Target, a bacterial glycosyltransferase (possibly one domain of it): MAVAFENTAGLPTVYNRIIDAAPPGALLVFVHDDVWLDDYFFAQRIAEGLAQYDAIGVAGNRRRVPGQPGWAFVDAKFSWDERANLSGSVGHGKTPFGAVSHFGPAPADCELLDGVLLAARADALRQSGVRFDERFAFHFYDLDFCRSLRQQGLRIGTWPLAVTHQSGGAFGTPAWQQAHRSYQDKWPD
Starting binder, a minibinder of 89 residues: MSITLAFVLLLPKDDPPRPGETLIEYAARILRRRAAGDLRLFEVHAVLGRAPDGEPERDERGRPIVAVELRPASPDYTVPVYPRRRPAS

In silico complex, binder last:
């Protein structure tokens, strides 16, 4: 009872416990809140994607820019990156099969993936030692995870999967600004 | 051949556990609500990553965070095991 109102555990804390507890050979799927898993072949597509990449997402960027405020934005004004650099699609709405935002073709090799959905082989994470950095409780945990995966030489990319996300992101808040500074301190390049 | 699929579900606050519902039952109900297609051919086998007291972890808003191990609900259903592609050397 008392623990619930003092809950400071972020998504990364729970995700890391799952990585450590997963059975051998497990395929892990980290799904953000309020996501509809629309894809008729969801399990099959996860298995296909994780045969090609060590980790996958449904949307991402084929490049990264130092200090970027998110996977899709390249400057402090939250300017979208060029469409040639973006990959994947996400539905939006309060019900399944929402209106699709198409960023670009998938699959594609990526530098960054959106945290709305991330999937990885448990053995790849455990063998490489990659974990989510718990410093990033809500914002930038996805960018940090991607940077850590690529630093260990693992391949990441988008994979075609149909999902609908009903919540929008929160940018520019004090919590976001703190996380952005921490991200830049850890990853100055 | 069957595949182990471990799954993290962030559960919505507008659909909390019902009285008497176990964590496994709750996770299964939410998965069935959220998923279409082949995920509906799986059943929740176990809950993973519980806090030391056996209760689910919760996010900053108090919503339970549940990770579940999924197994095919029938021995007739399988997900293919795909060979891993090696990068160019």
């Amino acid at each position: 009872m008392a623990v619930a109102f003092e809950n400071t555990a972020g998504l990364p804390t729970v995700y890391n416990r799952i990585i450590d507890a997963a059975p051998p050979g497990a395929l892990l799927v980290f799904v953000h809140d309020d996501v509809w898993l629309d894809d008729y072949f969801f399990a099959q597509r996860i298995a296909e994607g994780l045969a090609q990449y060590d980790a996958i997402g449904v949307a991402g960027n084929r490049r990264r820019v130092p200090g970027q405020p998110g996977w899709a934005f390249v400057d402090a004004k939250f300017s979208w990156d060029e469409r040639a650099n973006l990959s994947g699609s996400v539905g939006h709405g309060k019900t399944p099969f929402g209106a699709v935002s198409h960023f670009g073709p998938a699959p594609a090799d990526c530098e960054l993936l959106d945290g709305v959905l991330l999937a990885a082989r448990a053995d790849a994470l455990r063998q490489s030692g990659v974990r989510f950095d718990e410093r990033f409780a809500f914002h930038f945990y996805d960018l940090d995870f991607c940077r850590s995966l690529r630093q260990q030489g693992l391949r990441i990319g988008t994979w075609p999967l149909a999902v609908t996300h009903q919540s929008g992101g929160a940018f520019g808040t004090p919590a976001w600004q703190q996380a952005h500074r921490s991200y830049q301190d850890k990853w100055p390049d | 051949m069957s595949i182990t699929l471990a799954f993290v579900l962030l559960l919505p606050k507008d659909d909390p556990p019902r009285p008497g519902e176990t964590l496994i039952e709750y996770a299964a109900r939410i998965l069935r609500r959220r998923a279409a297609g082949d995920l509906r051919l799986f059943e929740v086998h176990a809950v993973l990553g519980r806090a030391p007291d056996g209760e689910p972890e919760r996010d900053e808003r108090g919503r339970p965070i549940v990770a579940v191990e999924l197994r095919p609900a029938s021995p007739d259903y399988t997900v293919p095991v795909y060979p891993r592609r090696r990068p160019a050397s």

The binder sits against a mostly greasy face of the target. Its first strand, T4 to L10, runs beside the target strand L27 to V31 and shares backbone hydrogen bonds with it. Nearby, the binder's R34, A36 and D38 meet the target stretch from V35 to Q44. The binder's far strand, around I65 and A67, faces the target helix that carries V14 and I18. Charged target residues such as R17, D33 and D34 lie around this greasy centre.

Every structure and every verdict below is a computer's prediction; nothing here has been measured. Each design changes the incumbent, the best design so far, and is compared with it.

## Design 1: I65->K

Problem: I65, on the binder's third strand, rests against the target's V14. What happens when a swap to lysine puts a long, charged side chain there?

Solution: Predicted binding is far weaker, and the starting design remains the incumbent. The model no longer settles on a believable placement for the binder, so there are no new contacts to read. A likely reason is that a positive charge is a poor partner for greasy V14.

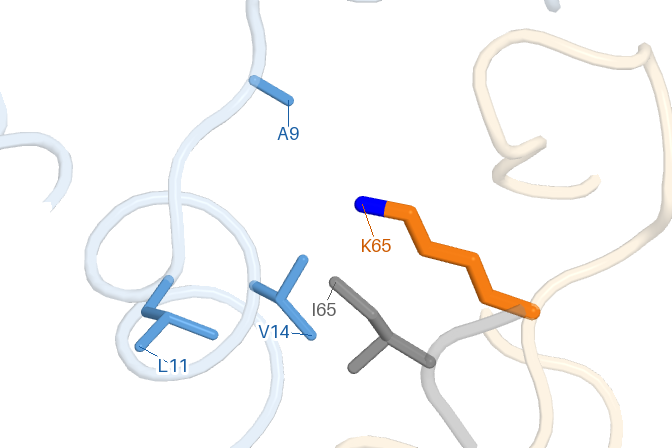
I65->K laid onto the earlier design's pose, with the old side chain gray, the new one orange and the target's A9, L11 and V14 blue. Each close-up shows one of several predicted models, with close polar atoms joined by dashes; only those that persist from model to model count as bonds in the text.

## Design 2: F42->L with R84->I

Problem: Two swaps arrive together. The binder's F42 lies against the target's A43, while R84 forms a salt bridge with D54 but also sits near the like-charged R121. Can leucine and isoleucine do these jobs?

Solution: Predicted affinity is about level, so the incumbent stays. L42 hardly reaches A43, though the binder's L39 now does, and I84 lies against R121. Perhaps losing the salt bridge matters little because the nearby like charge already offset it, but the paired swaps can't be judged separately.

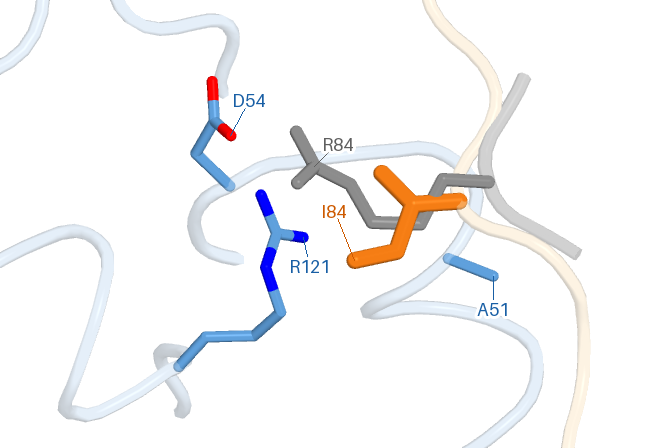
R84->I beside the target's A51, D54 and R121.

## Design 3: A35->V with P80->K

Problem: The binder's A35 touches the target's L37, and P80 makes only slight contact with A47. What do a larger greasy residue at 35 and a charged one at 80 do together?

Solution: The design is expected to bind about as well as the incumbent, which is kept. V35 still meets L37, K80 finds no lasting partner, and the binder's V81 takes up A47. Contacts from T4 to P23, V8 to F30 and V79 to A43 disappear. Gains and losses may roughly cancel, and neither swap can be judged alone.

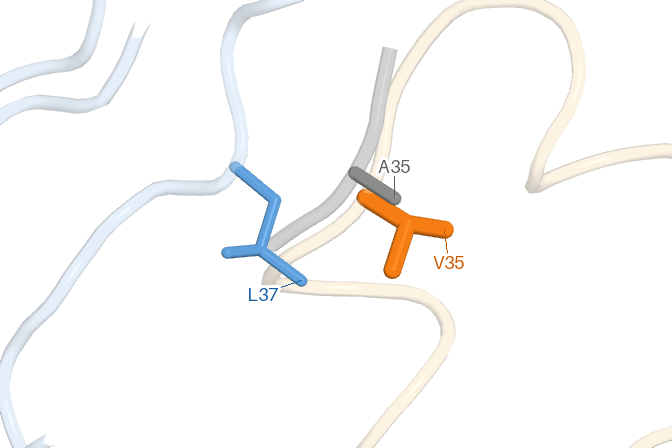
A35->V beside the target's L37.

## Design 4: A67->V

Problem: A67 sits on the binder's third strand against the target's I18. Both residues are greasy. Does a slightly larger one, valine, suit the spot?

Solution: This is expected to be a weaker binder, and the incumbent holds. V67 still touches I18, but contacts are lost elsewhere: T4 with P23, D38 with F42, and L39 with L37. The added bulk may be crowding a tight spot, though the local contacts alone don't show it.

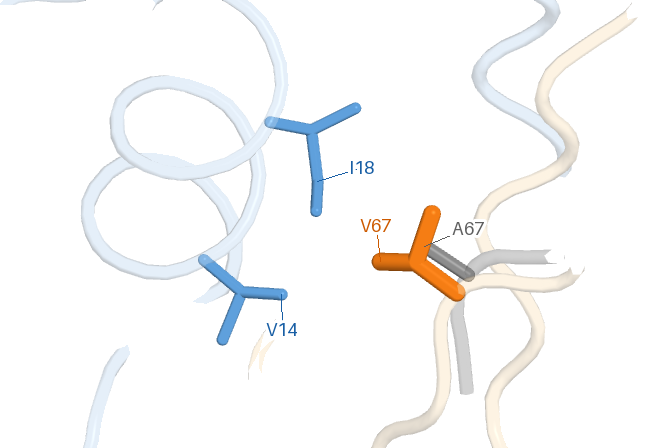
A67->V beside the target's V14 and I18.

## Design 5: L31->E

Problem: L31, on the binder's first helix, only grazes the target's L37. How much does it matter if this greasy residue becomes a negatively charged glutamate?

Solution: It matters greatly: predicted affinity falls a long way and the incumbent stays. No trustworthy placement of the binder remains. So slight a contact can't account for so large a drop. One possible reason is that a charge is badly placed in these greasy surroundings.

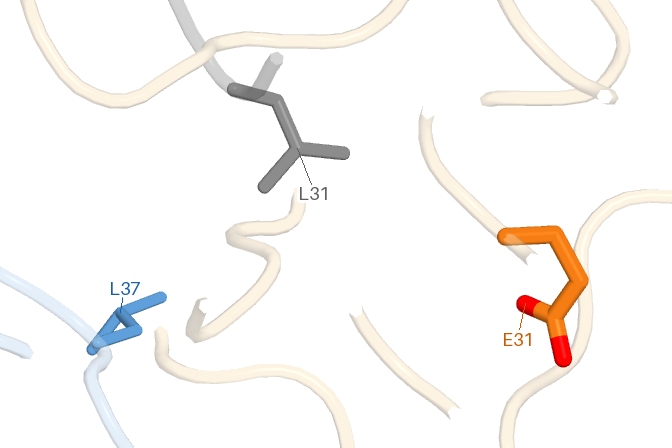
L31->E laid onto the earlier design's pose, beside the target's L37.

## Design 6: G49->M

Problem: G49 lies in a binder loop, just brushing the target's R17, I18 and A21. Would methionine, with a long greasy side chain, make better use of the place?

Solution: Predicted binding is much weaker, so the incumbent is unchanged. M49 does press against R17 and I18, but the whole binder shifts. V8 loses its backbone hydrogen bond with V29 and its contact with F30, and T4 loses P23. Probably there is no room for a large side chain here unless the binder moves.

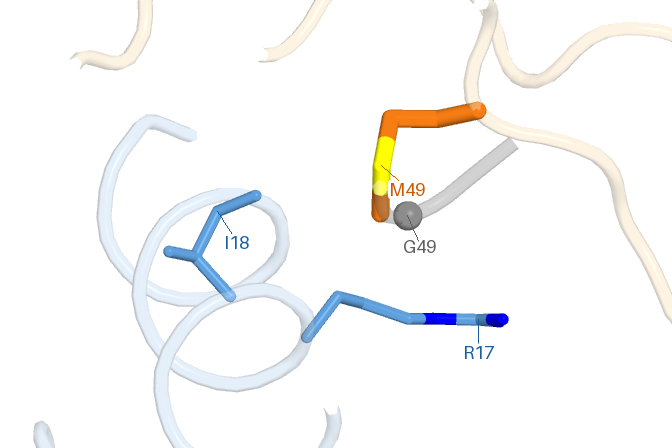
G49->M with the old binder laid onto the new pose, beside the target's R17 and I18.

## Design 7: D38->F

Problem: D38 is a busy loop residue on the binder. Its side chain hydrogen-bonds to the backbone of the target's F42, A43 and Q44, its own backbone pairs with that of Y40, and it also touches F41, F42 and A43. Can phenylalanine replace all this with greasy contact?

Solution: The design is expected to be a weaker binder, and the incumbent remains. F38 touches F42 and A43, but the hydrogen bonds of D38 are gone. So are the backbone bond from A36 to L37 and the contacts of L39 with L37 and F42. The binder's R85 also comes close to the like-charged R155. The likeliest reason is that phenylalanine's side chain can't form hydrogen bonds as aspartate's does.

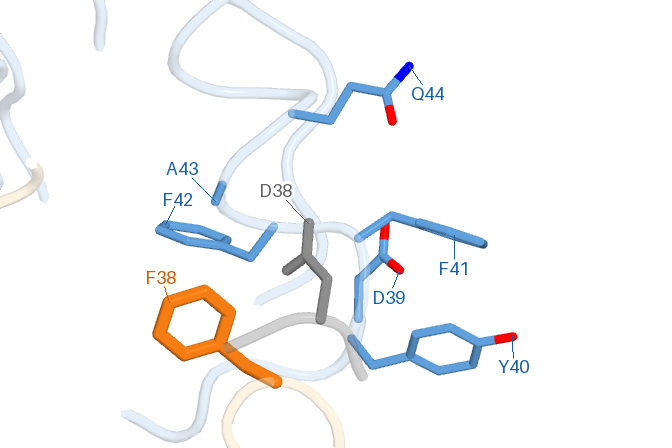
D38->F beside the target's D39, Y40, F41, F42, A43 and Q44.

## Design 8: F7->V

Problem: F7, on the binder's first strand, reaches the target's V29, L37 and F42. What follows if this large aromatic residue is cut down to valine?

Solution: Predicted binding is stronger, and this design becomes the incumbent, so V7 is carried forward. V7 keeps only V29, while the binder's R63 gains a salt bridge with D34. Fewer contacts at the swapped position don't explain a gain. A smaller side chain may simply fit better, and the new charge pair may help.

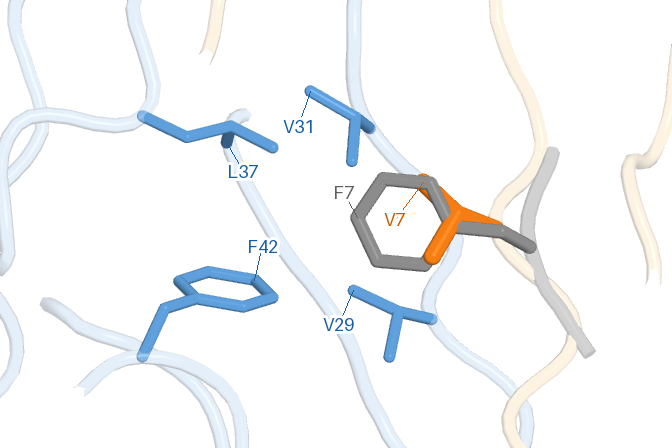
F7->V beside the target's V29, V31, L37 and F42.

## Design 9: Y77->W

Problem: Y77, in a binder loop, has no lasting contact with the target. Does a larger aromatic residue, tryptophan, find one?

Solution: Predicted affinity hardly changes, and the incumbent with V7 stays. W77 only grazes A43. Nearby, the side chain of R84 hydrogen-bonds to the backbone of A51 and touches Q52, and the backbone of R85 bonds to Q52. These extras bring no clear predicted benefit, and the contacts don't say why.

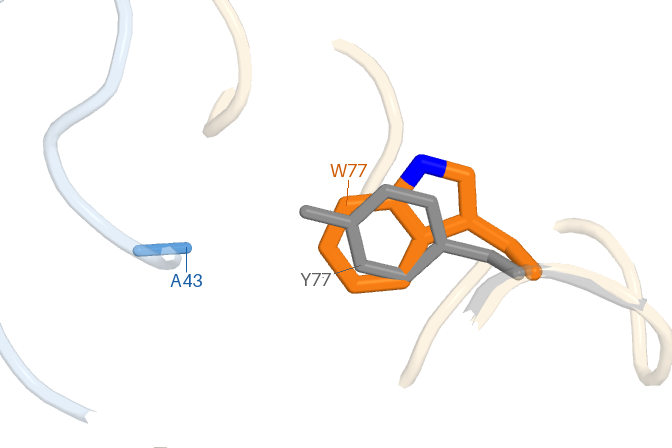
Y77->W beside the target's A43.

## Design 10: A6->V

Problem: A6, on the binder's first strand, shares backbone hydrogen bonds with the target's L27 and V29, but its small side chain adds little. What does valine do here?

Solution: Predicted affinity rises. This is the new incumbent, carrying V6 and V7. The backbone bonds survive, and V6 now also touches L28. The binder's R85 gains contact with Q52, while E57 loses its contact with R17. The likely reason is size: a larger greasy side chain covers more of a greasy strand.

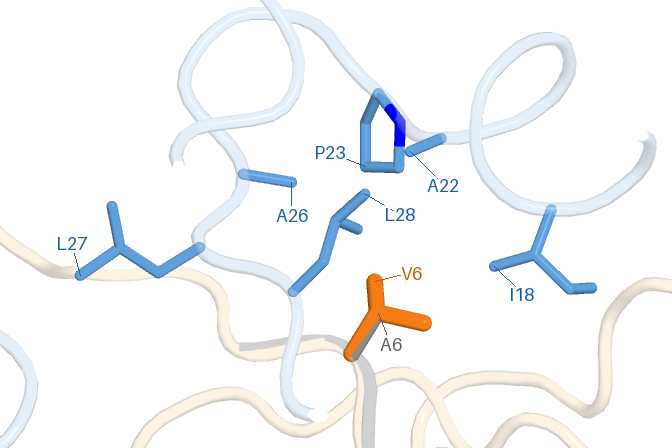
A6->V beside the target's I18, A22, P23, A26, L27 and L28.

## Design 11: Y82->L

Problem: The binder's Y82 is a loop residue lying against the target's E48. Does the position need an aromatic ring, or will leucine do?

Solution: The two designs are predicted to bind about equally well, so the incumbent is kept. L82 leaves E48 and lightly meets A51 and Q52. The contact with E48 probably contributes little.

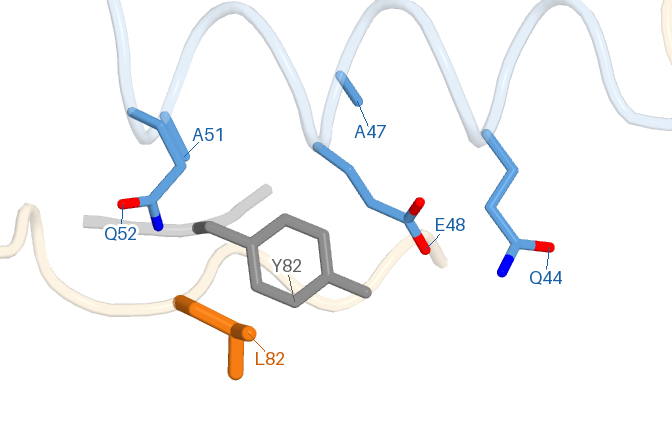
Y82->L beside the target's Q44, A47, E48, A51 and Q52.

## Design 12: V8->Y

Problem: V8 is in the middle of the binder's first strand. It nestles among the target's Y15, I18 and F30, and its backbone pairs with V29 and V31. Can tyrosine, larger and more polar, take its place?

Solution: Predicted binding is weaker, and the incumbent stays. Y8 has no lasting contact with the target, its backbone bonds included, and the binder's L10 loses L11. Tyrosine is probably too big for the space valine fills.

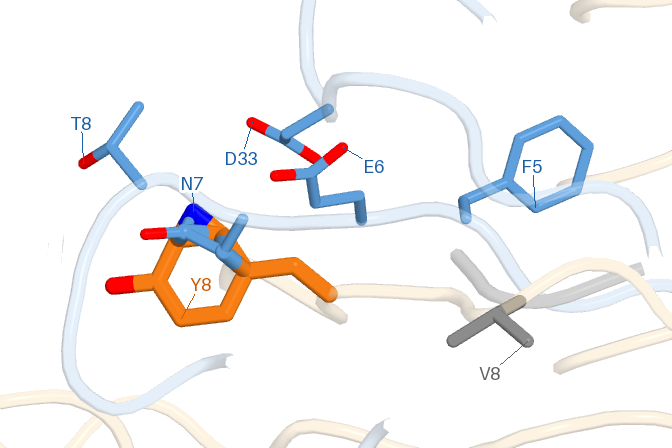
V8->Y with the old binder laid onto the new pose, beside the target's F5, E6, N7, T8 and D33.

## Design 13: A36->M

Problem: A36, in a binder loop, is tied to the target's L37 through backbone hydrogen bonding. What does a long, greasy methionine add?

Solution: Little, by prediction: expected affinity is about the same and the incumbent stands. M36 keeps the backbone bond and reaches D38, P96 and F97. The added contacts may be offset by some cost that the contacts don't reveal.

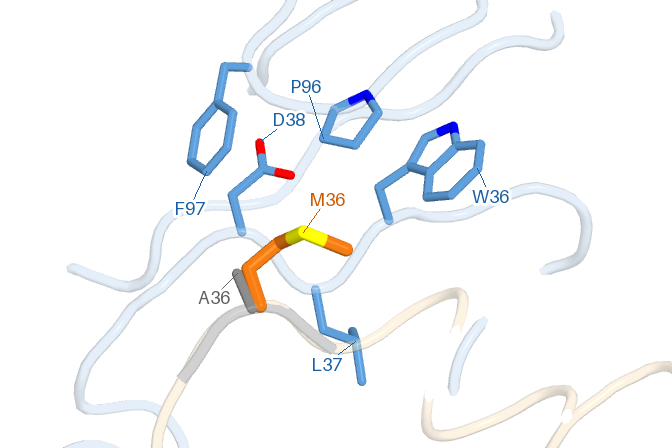
A36->M beside the target's W36, L37, D38, P96 and F97.

## Design 14: A51->R with E60->P

Problem: Two loop swaps come together. The binder's A51 only skims the target's N7, and E60 lies against F138. What happens when 51 gains a positive charge and 60 trades a charged side chain for a compact, rigid proline?

Solution: The pair is expected to make a stronger binder and becomes the incumbent, adding R51 and P60 to V6 and V7. R51 still only skims N7. P60 moves from F138 to A9 and G10, and the binder's E57 regains R17. Proline may suit this uncharged patch better than glutamate, but no design tests either swap alone, so the credit is shared.

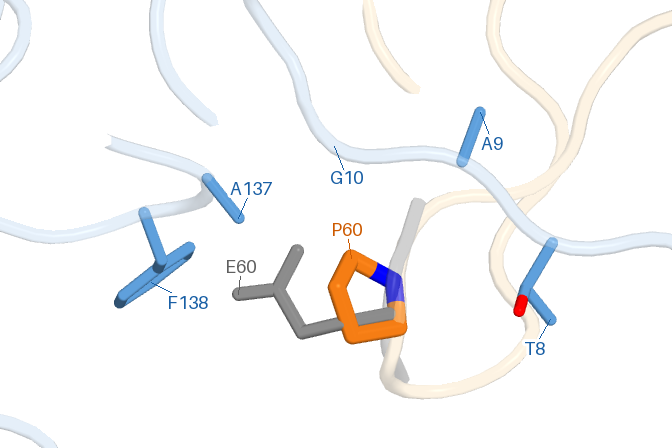
E60->P beside the target's T8, A9, G10, A137 and F138.

## Design 15: Y82->F

Problem: Y82 again lies against the target's E48. Phenylalanine keeps the ring and drops the hydroxyl. Does that matter?

Solution: Predicted affinity stays about level, and the incumbent is retained. F82 makes only light contact with E48 and Q52. The hydroxyl is probably not important here.

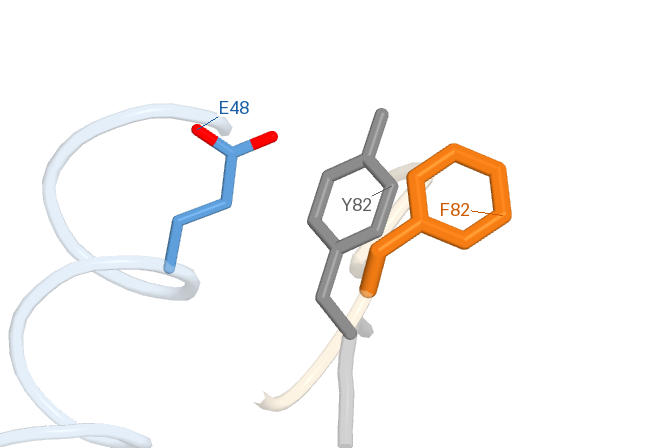
Y82->F beside the target's E48.

## The best design

Problem: Which design comes out on top, and how does it differ from the start?

Solution: It is the one from design 14, carrying A6->V, F7->V, A51->R and E60->P. Its predicted binding is far stronger than that of the starting design.

Final binder: MSITLVVVLLLPKDDPPRPGETLIEYAARILRRRAAGDLRLFEVHAVLGRRPDGEPERDPRGRPIVAVELRPASPDYTVPVYPRRRPAS

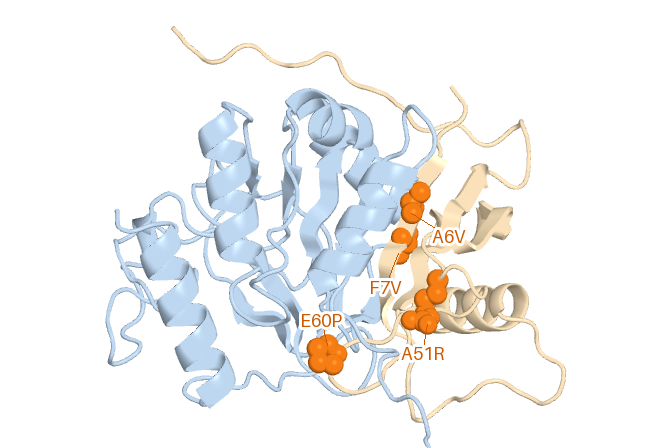
The whole final complex, with the target pale blue, the binder pale orange and the side chains that differ from the start shown as orange spheres.

## What this target wants

Problem: What do the predictions favor in a binder for this site?

Solution: They favor a greasy first strand that pairs with the target's L27 to V31. Valine does well at 6, 7 and 8, replacing a smaller residue at 6 and a larger one at 7, while tyrosine at 8 is predicted to cost the strand its hold. Fit counts for more than bulk.

Across from V14 and I18, position 65 favors greasy isoleucine over lysine, and 67 favors alanine over valine. Glycine is preferred to methionine at 49, and leucine to glutamate at 31, even though both residues scarcely meet the target. Position 38 favors aspartate, whose side chain hydrogen-bonds to the backbone of F42 to Q44.

Around the edge, proline at 60 with arginine at 51 looks helpful, but only as a pair. Positions 36, 77 and 82 tolerate the swaps tried, as do the pairs 42 with 84 and 35 with 80. What to avoid is charge in the greasy centre, bulk in tight spots, and the loss of aspartate at 38.